# A minibinder against a Nocardia acyl carrier protein

We start with a helical minibinder of 68 residues, which lays its first and third helices against an acyl carrier protein from Nocardia. Every structure and effect here is predicted, and none is measured.

The target sequence, possibly one domain of the protein: MVHSRRALTTAAVTAVAELLGVDETAVCTSAPFADLGLNSTQLARLTARLEDAMGVEVELSAIFDYPDIDQLVEYLAMR

The starting design: ERLIAELSDAELRRSIREMLAYLERVRRAERRGGEAGAEELSPEELAAFNRQFNEVMRVYIARRAARQ

Structure prediction before any mutation:
Amino acid sequence: MVHSRRALTTAAVTAVAELLGVDETAVCTSAPFADLGLNSTQLARLTARLEDAMGVEVELSAIFDYPDIDQLVEYLAMR
Amino acid sequence: ERLIAELSDAELRRSIREMLAYLERVRRAERRGGEAGAEELSPEELAAFNRQFNEVMRVYIARRAARQ
């Protein structure tokens, strides 16, 4: 199944909001994950939640190469 | 205590690999039904790991931006 950028962004925003315990409107998709306040284990959980929610494979190293939601989603949508 | 910003690019990449290897083991153990492996860190060690991880990410991103 090919996932749209919108669907991937929605899944990522939902996952980040749940991991941080904040409302989804507080999640800036262009802010680096570190600036959002995610720690390392939360980032590992983010990748796992995206894999579970969307059926996409998300390697942990992608967080370093695509360090915000917008970049990560673009990567996941294009590969 | 050596600052992350003082690491060479090679040292920084090695640190990233080691930290990712640990996190991958944690992720894999969690998927096997939650029996944590023997490699689980104490609360103090985990806090230190997370501080180091955040600093490594910031330095890595900044160096990538500087290379444009």
């Amino acid at each position: 199944m090919v996932h749209s950028r919108r669907a991937l962004t929605t899944a990522a925003v939902t996952a980040v909001a749940e991991l941080l315990g904040v409302d989804e409107t507080a999640v800036c998709t262009s802010a680096p994950f570190a600036d959002l306040g995610l720690n390392s284990t939360q980032l590992a959980r983010l990748t796992a939640r995206l894999e579970d929610a969307m059926g996409v494979e998300v390697e942990l190293s992608a967080i370093f190469d695509y360090p915000d939601i917008d970049q990560l989603v673009e990567y996941l949508a294009m590969r | 205590e050596r600052l992350i910003a003082e690491l060479s690019d090679a040292e920084l990449r090695r640190s990233i690999r080691e930290m990712l290897a640990y996190l991958e083991r944690v992720r894999r153990a969690e998927r096997r039904g939650g029996e944590a492996g023997a490699e689980e860190l104490s609360p103090e060690e985990l806090a230190a790991f997370n501080r180091q991880f955040n600093e490594v990410m910031r330095v890595y991103i900044a160096r990538r931006a500087a290379r444009q």

From binder helix 1, I16, L20, L23 and E24 together cover target S40, T41, L60, S61 and F64, while binder R27 and R31 reach target E51. Helix 3 runs from target N39 and S40, across F64, to D65 and P67.

Every change is in the binder. Each trial is built on and compared with the best design so far, which we call the reference.

## Trial 1: R31Y + V56W

R31, on helix 1, forms a salt bridge with target E51, and V56, on helix 3, just grazes target F64. Making both aromatic is predicted to weaken binding greatly. The variant has no reliable placement, so we can only infer a cause: a lost charge pair, crowding by tryptophan, or both. We keep the starting design.

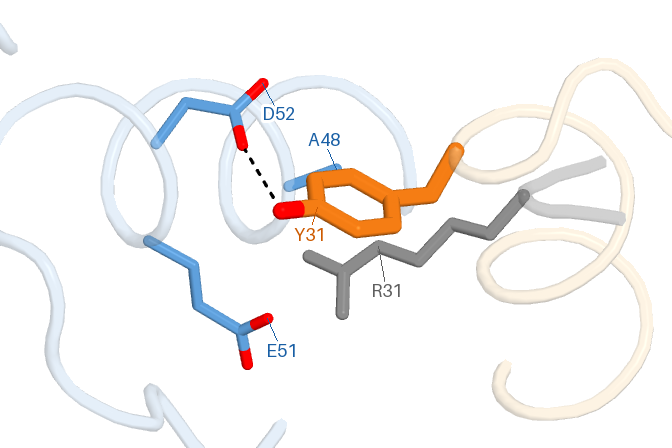
R31Y near target A48, E51 and D52, with the old side chain gray, the new one orange and target residues blue. These views use one predicted model apiece and draw its polar contacts as dashes; only those that persist from model to model count as bonds in the text.

## Trial 2: R27K + N50H

R27 pairs with target E51, hydrogen-bonds to T47 and the V58 backbone, and lies against A48 and L60. On helix 3, N50 touches target N39 and hydrogen-bonds to the side chain and backbone of S40.

Together the changes are predicted to strengthen binding, and both enter the reference. K27 retains target E51, T47 and A48. H50 preserves the hydrogen bonds and now also rests against target S40 and T41. The ring may fill this polar site better, but we cannot credit either change alone.

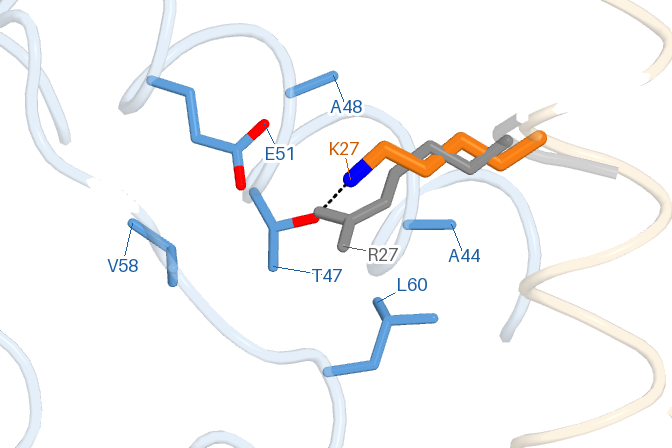
R27K among target T47, A48, E51, V58 and L60.

## Trial 3: H50L

Now leucine replaces that histidine, which contacts target N39, S40 and T41. Predicted binding weakens sharply, and H50 stays. No trustworthy pose emerges, but this change is isolated. Leucine offers similar bulk with no polar atoms, which suggests that the hydrogen bonds to target S40 matter.

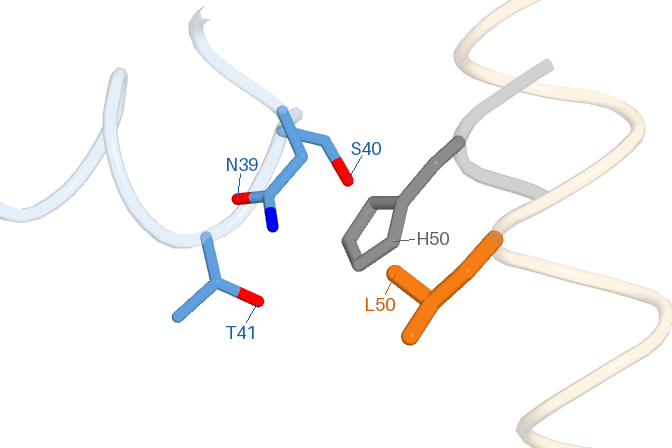
H50L beside target N39, S40 and T41.

## Trial 4: K27E + Y60F

K27 engages target T47, A48 and E51, while Y60, on helix 3, leans on target F64 and hydrogen-bonds to D65. This pair is predicted to weaken binding and is dropped.

E27 has no lasting contact, plausibly because target E51 repels it. F60 still meets target F64 but lacks the hydroxyl for D65. Other contacts shift along both helices, and either polar loss could contribute.

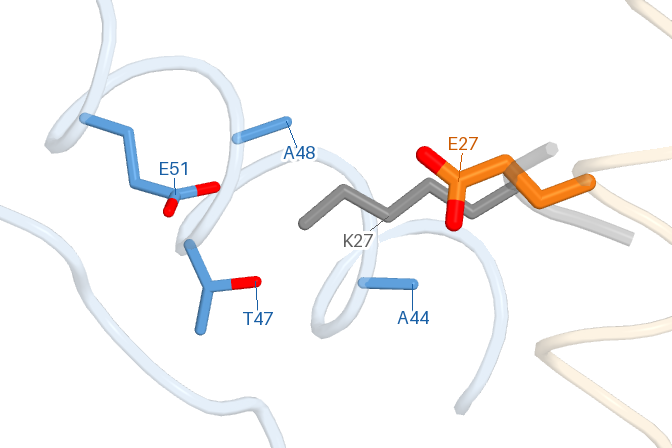
K27E with target A44, T47, A48 and E51.

## Trial 5: L23Q + E24L

In helix 1, L23 sits against target S40 and T41, and E24 against target L60. Exchanging their polar and nonpolar characters is predicted to weaken binding severely, so the reference stands. The variant cannot be placed with confidence. Burying glutamine in leucine's place may be costly, although E24L could also be responsible.

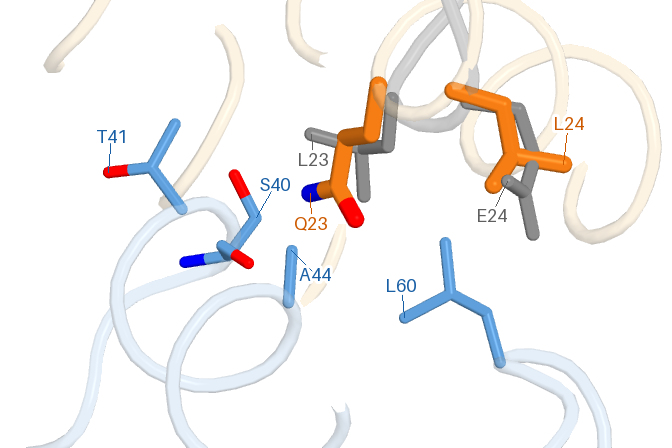
L23Q + E24L laid onto the earlier design's pose, near target S40, T41, A44 and L60.

## Trial 6: I16Y + R58V

I16, on helix 1, rests on target F64, whereas R58, on helix 3, has no steady partner on the target. The prediction is weaker binding, and neither change is kept.

Y16 only brushes target S61 and F64, and V58 stays out of contact. Binder V26 and E30 gain contacts, but the hydrogen bonds from K27 to target T47 and from H50 to the target S40 backbone disappear. Perhaps the larger ring nudges the binder out of position.

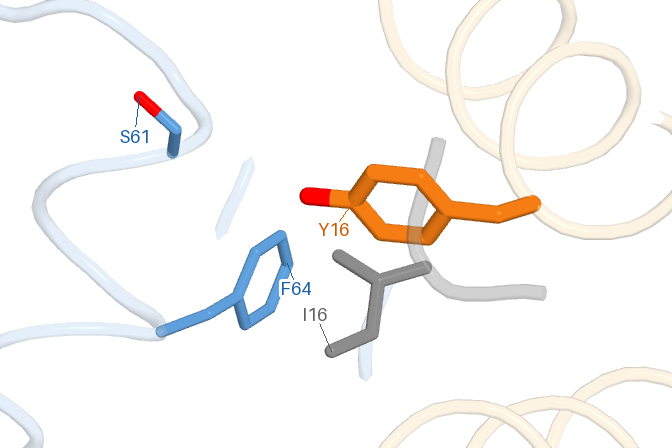
I16Y next to target S61 and F64.

## Trial 7: L23S + I61Y

L23 covers target S40 and T41, and I61, late in helix 3, touches target P67. With serine and tyrosine there, binding is predicted to weaken markedly, and we discard both. There is no dependable pose to inspect. Again a polar replacement for L23 accompanies a large loss, hinting that leucine matters, though it is paired with another change each time.

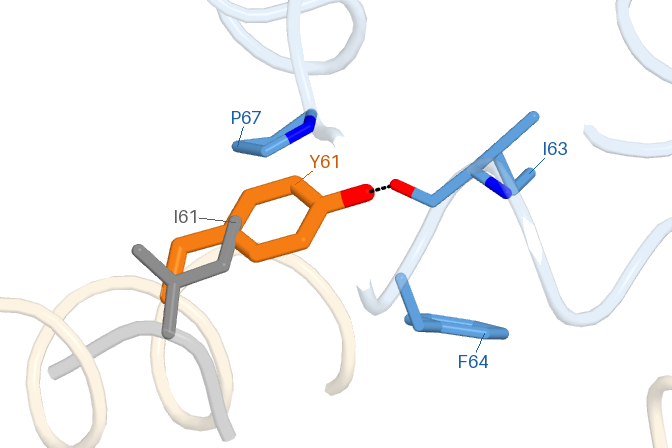
I61Y near target I63, F64 and P67.

## Trial 8: F49Q + M57Y

Along helix 3, F49 contacts target S40, and M57 nestles against target I63 and F64. These changes are predicted to weaken binding greatly and are set aside.

Y57 actually reaches further, adding target F33 and A34 and hydrogen bonds to the I63 and P67 backbones. But Q49 scarcely reaches target S40, and binder H50 loses its backbone hydrogen bond there, along with its close fit against target S40 and T41. The new contacts apparently cannot make up for disturbing that site.

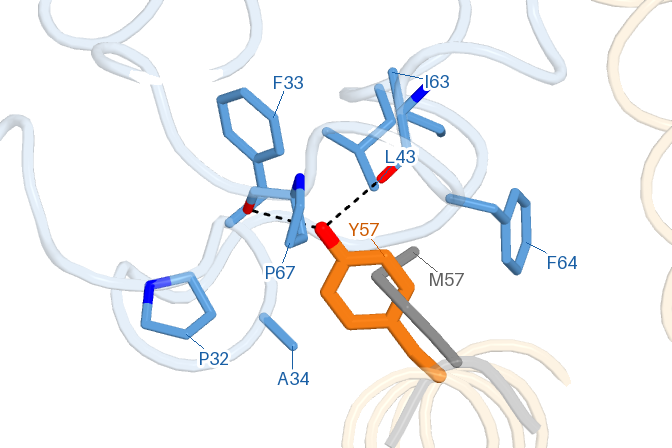
M57Y among target F33, A34, I63, F64 and P67.

## Trial 9: I61Q

I61, lying against target P67, becomes glutamine. This single change is predicted to strengthen binding, giving us a new reference. Q61 touches the same proline, so the contacts do not explain the gain. An amide may simply suit a position near polar backbone groups better than a branched hydrocarbon does.

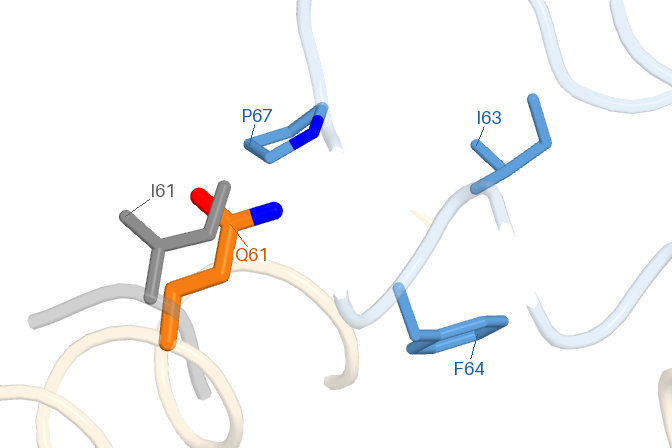
I61Q beside target I63, F64 and P67.

## Trial 10: E55D

E55 sits on helix 3 without any persistent target contact. Shortening it to aspartate leaves predicted binding about the same, and we retain E55. D55 also stays clear of the target and carries the same charge, which probably explains the indifference.

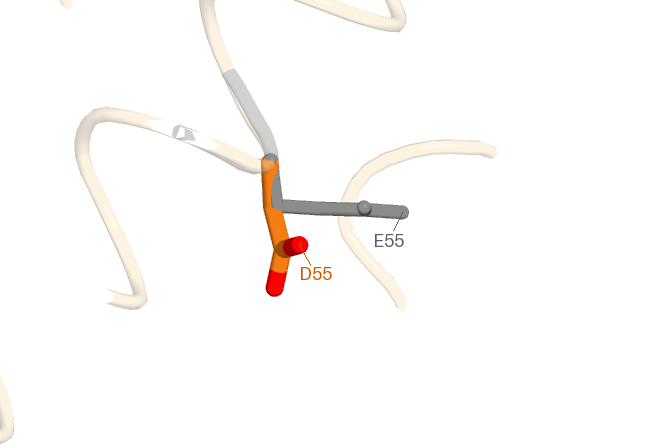
E55D, with no target residue close enough to draw.

## Trial 11: A21E + Y22F

Neither A21 nor Y22, both on helix 1, makes steady contact with the target. The pair is predicted to strengthen binding, and we carry both forward.

E21 remains out of contact and F22 only skims target T41, so the contacts offer little explanation. An effect on the binder's own helix or its seating is possible, and we cannot tell which change matters.

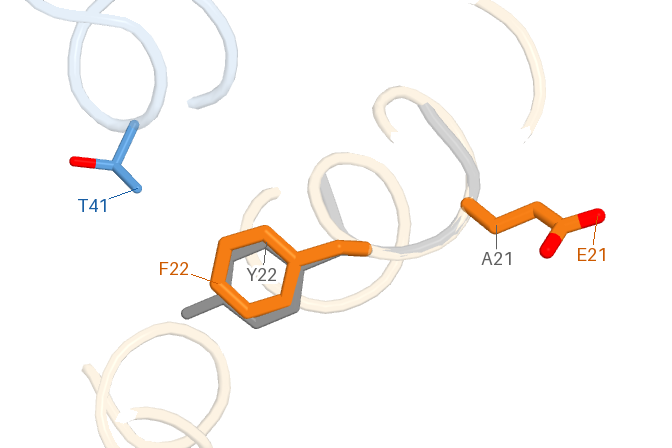
A21E + Y22F with target T41.

## Trial 12: L20K + R64K

L20, on helix 1, lies against target L60 and S61. R64, near the end of helix 3, holds target D65 through packing, a salt bridge and a backbone hydrogen bond. With lysine at both positions, predicted binding is essentially unchanged, and the reference stays.

K20 hydrogen-bonds to target S61 and touches F64, perhaps an even exchange. K64 keeps the salt bridge and backbone bond to target D65.

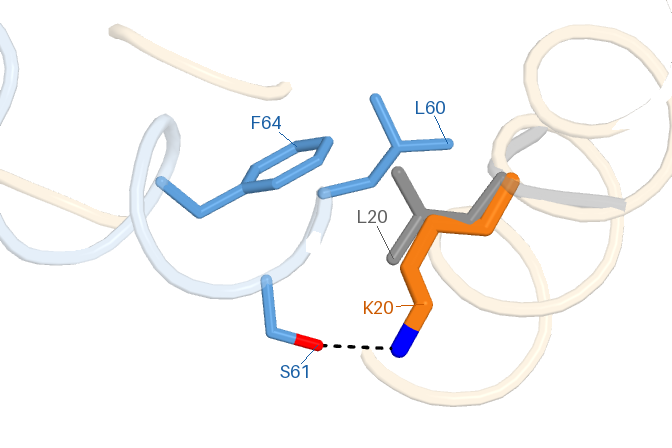
L20K near target L60, S61 and F64.

## Trial 13: M57R + R64K

M57 contacts target I63 and F64, and R64 pairs with target D65. This combination is predicted to weaken binding, so it is not adopted. R57 touches target A34 and F64 but loses I63, while K64 maintains the polar links to target D65. A charge on that hydrophobic patch looks the likelier cost.

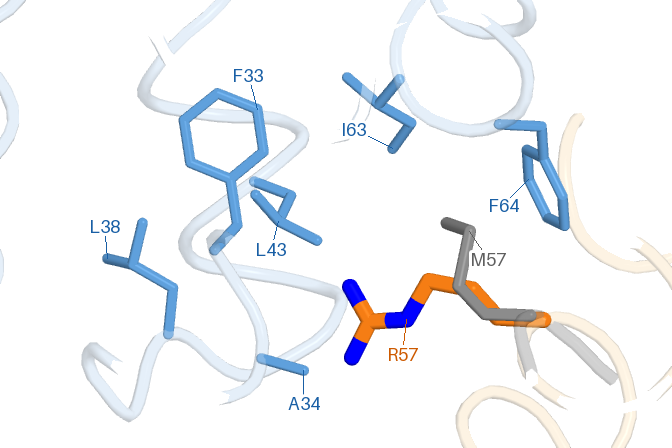
M57R among target F33, A34, L43, I63 and F64.

## Trial 14: R64K

Here R64, the partner of target D65, changes alone. The predicted effect on binding is negligible, and arginine remains. Lysine again supplies the salt bridge and backbone hydrogen bond, so either positive residue seems to serve. That points to M57R as the cause in trial 13, and suggests that L20K is roughly neutral.

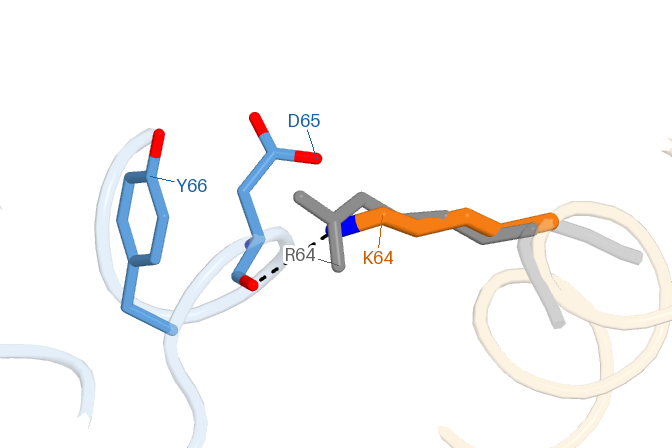
R64K beside target D65 and Y66.

## Trial 15: F49R + F53L

F49 touches target S40, and F53, one turn along helix 3, spans target S40, L43 and F64. Removing both rings is predicted to weaken binding drastically, so both stay. The variant's position is too uncertain to read contacts from. Lost aromatic cover around target S40 is a plausible cause, consistent with trial 8, but neither phenylalanine is tested alone.

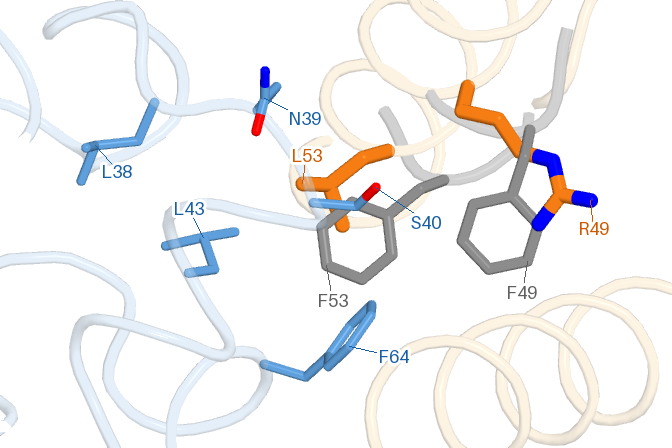
F49R + F53L with target N39, S40, L43 and F64.

## Trial 16: E18R

E18, on helix 1, has no regular contact with the target. Reversing its charge is predicted to leave binding much as it is, and the change is not kept. R18 finds no partner either, so this position probably lies too far from the target for its charge to matter.

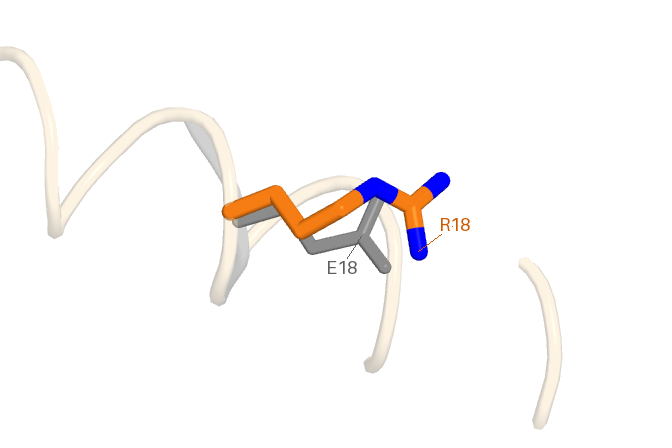
E18R, with no target residue near enough to appear.

## Trial 17: Q61M

In the current reference, Q61 touches target P67 and also hydrogen-bonds to the backbone of target F64. Methionine is predicted to weaken binding, and glutamine stays.

M61 keeps the proline contact but cannot make that hydrogen bond, and binder Y60 no longer rests against target D65. Since glutamine outperforms both isoleucine and methionine, its amide is the likely advantage.

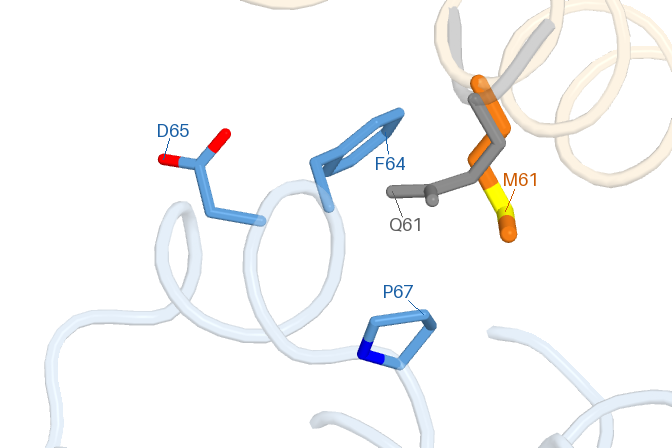
Q61M near target F64, D65 and P67.

## The resulting design: A21E + Y22F + R27K + N50H + I61Q

The best design is the reference from trial 11: ERLIAELSDAELRRSIREMLEFLERVKRAERRGGEAGAEELSPEELAAFHRQFNEVMRVYQARRAARQ

It is predicted to bind far more strongly than the starting design, and its interface is modelled with confidence.

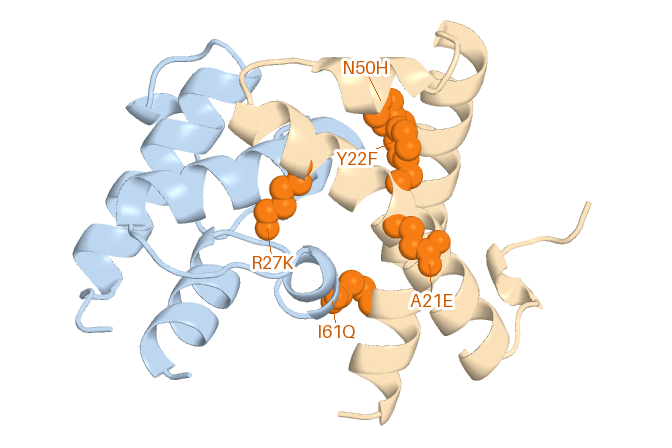
The whole final complex, with the target pale blue, the binder pale orange and the side chains that differ from the start as orange spheres.

## What this target wants from a binder

Around target N39, S40 and T41, the predictions favor a hydrogen-bonding side chain at binder position 50, with histidine far ahead of leucine. They also favor keeping binder L23, F49 and F53 as nonpolar cover there, although that evidence comes from paired changes.

Around target I63 and F64, they favor hydrophobic side chains that fit, as binder I16, F53 and M57 do. Just beyond, polar groups appear useful: binder Q61 for the target F64 backbone, and binder Y60, with arginine or lysine at 64, for target D65. Opposite target E51, the favored designs carry positive residues at binder positions 27 and 31. Binder positions 18, 20 and 55 tolerate the replacements tried.

The predictions argue against leucine at binder position 50, methionine or isoleucine in place of Q61, and probably arginine at 57. Less certainly, they disfavor an acid at 27, polar residues at 23 or 49, and large rings at 16, 56 or 57. Throughout, extra contacts do little for predicted binding when they come at the expense of the hydrogen bonding to target S40.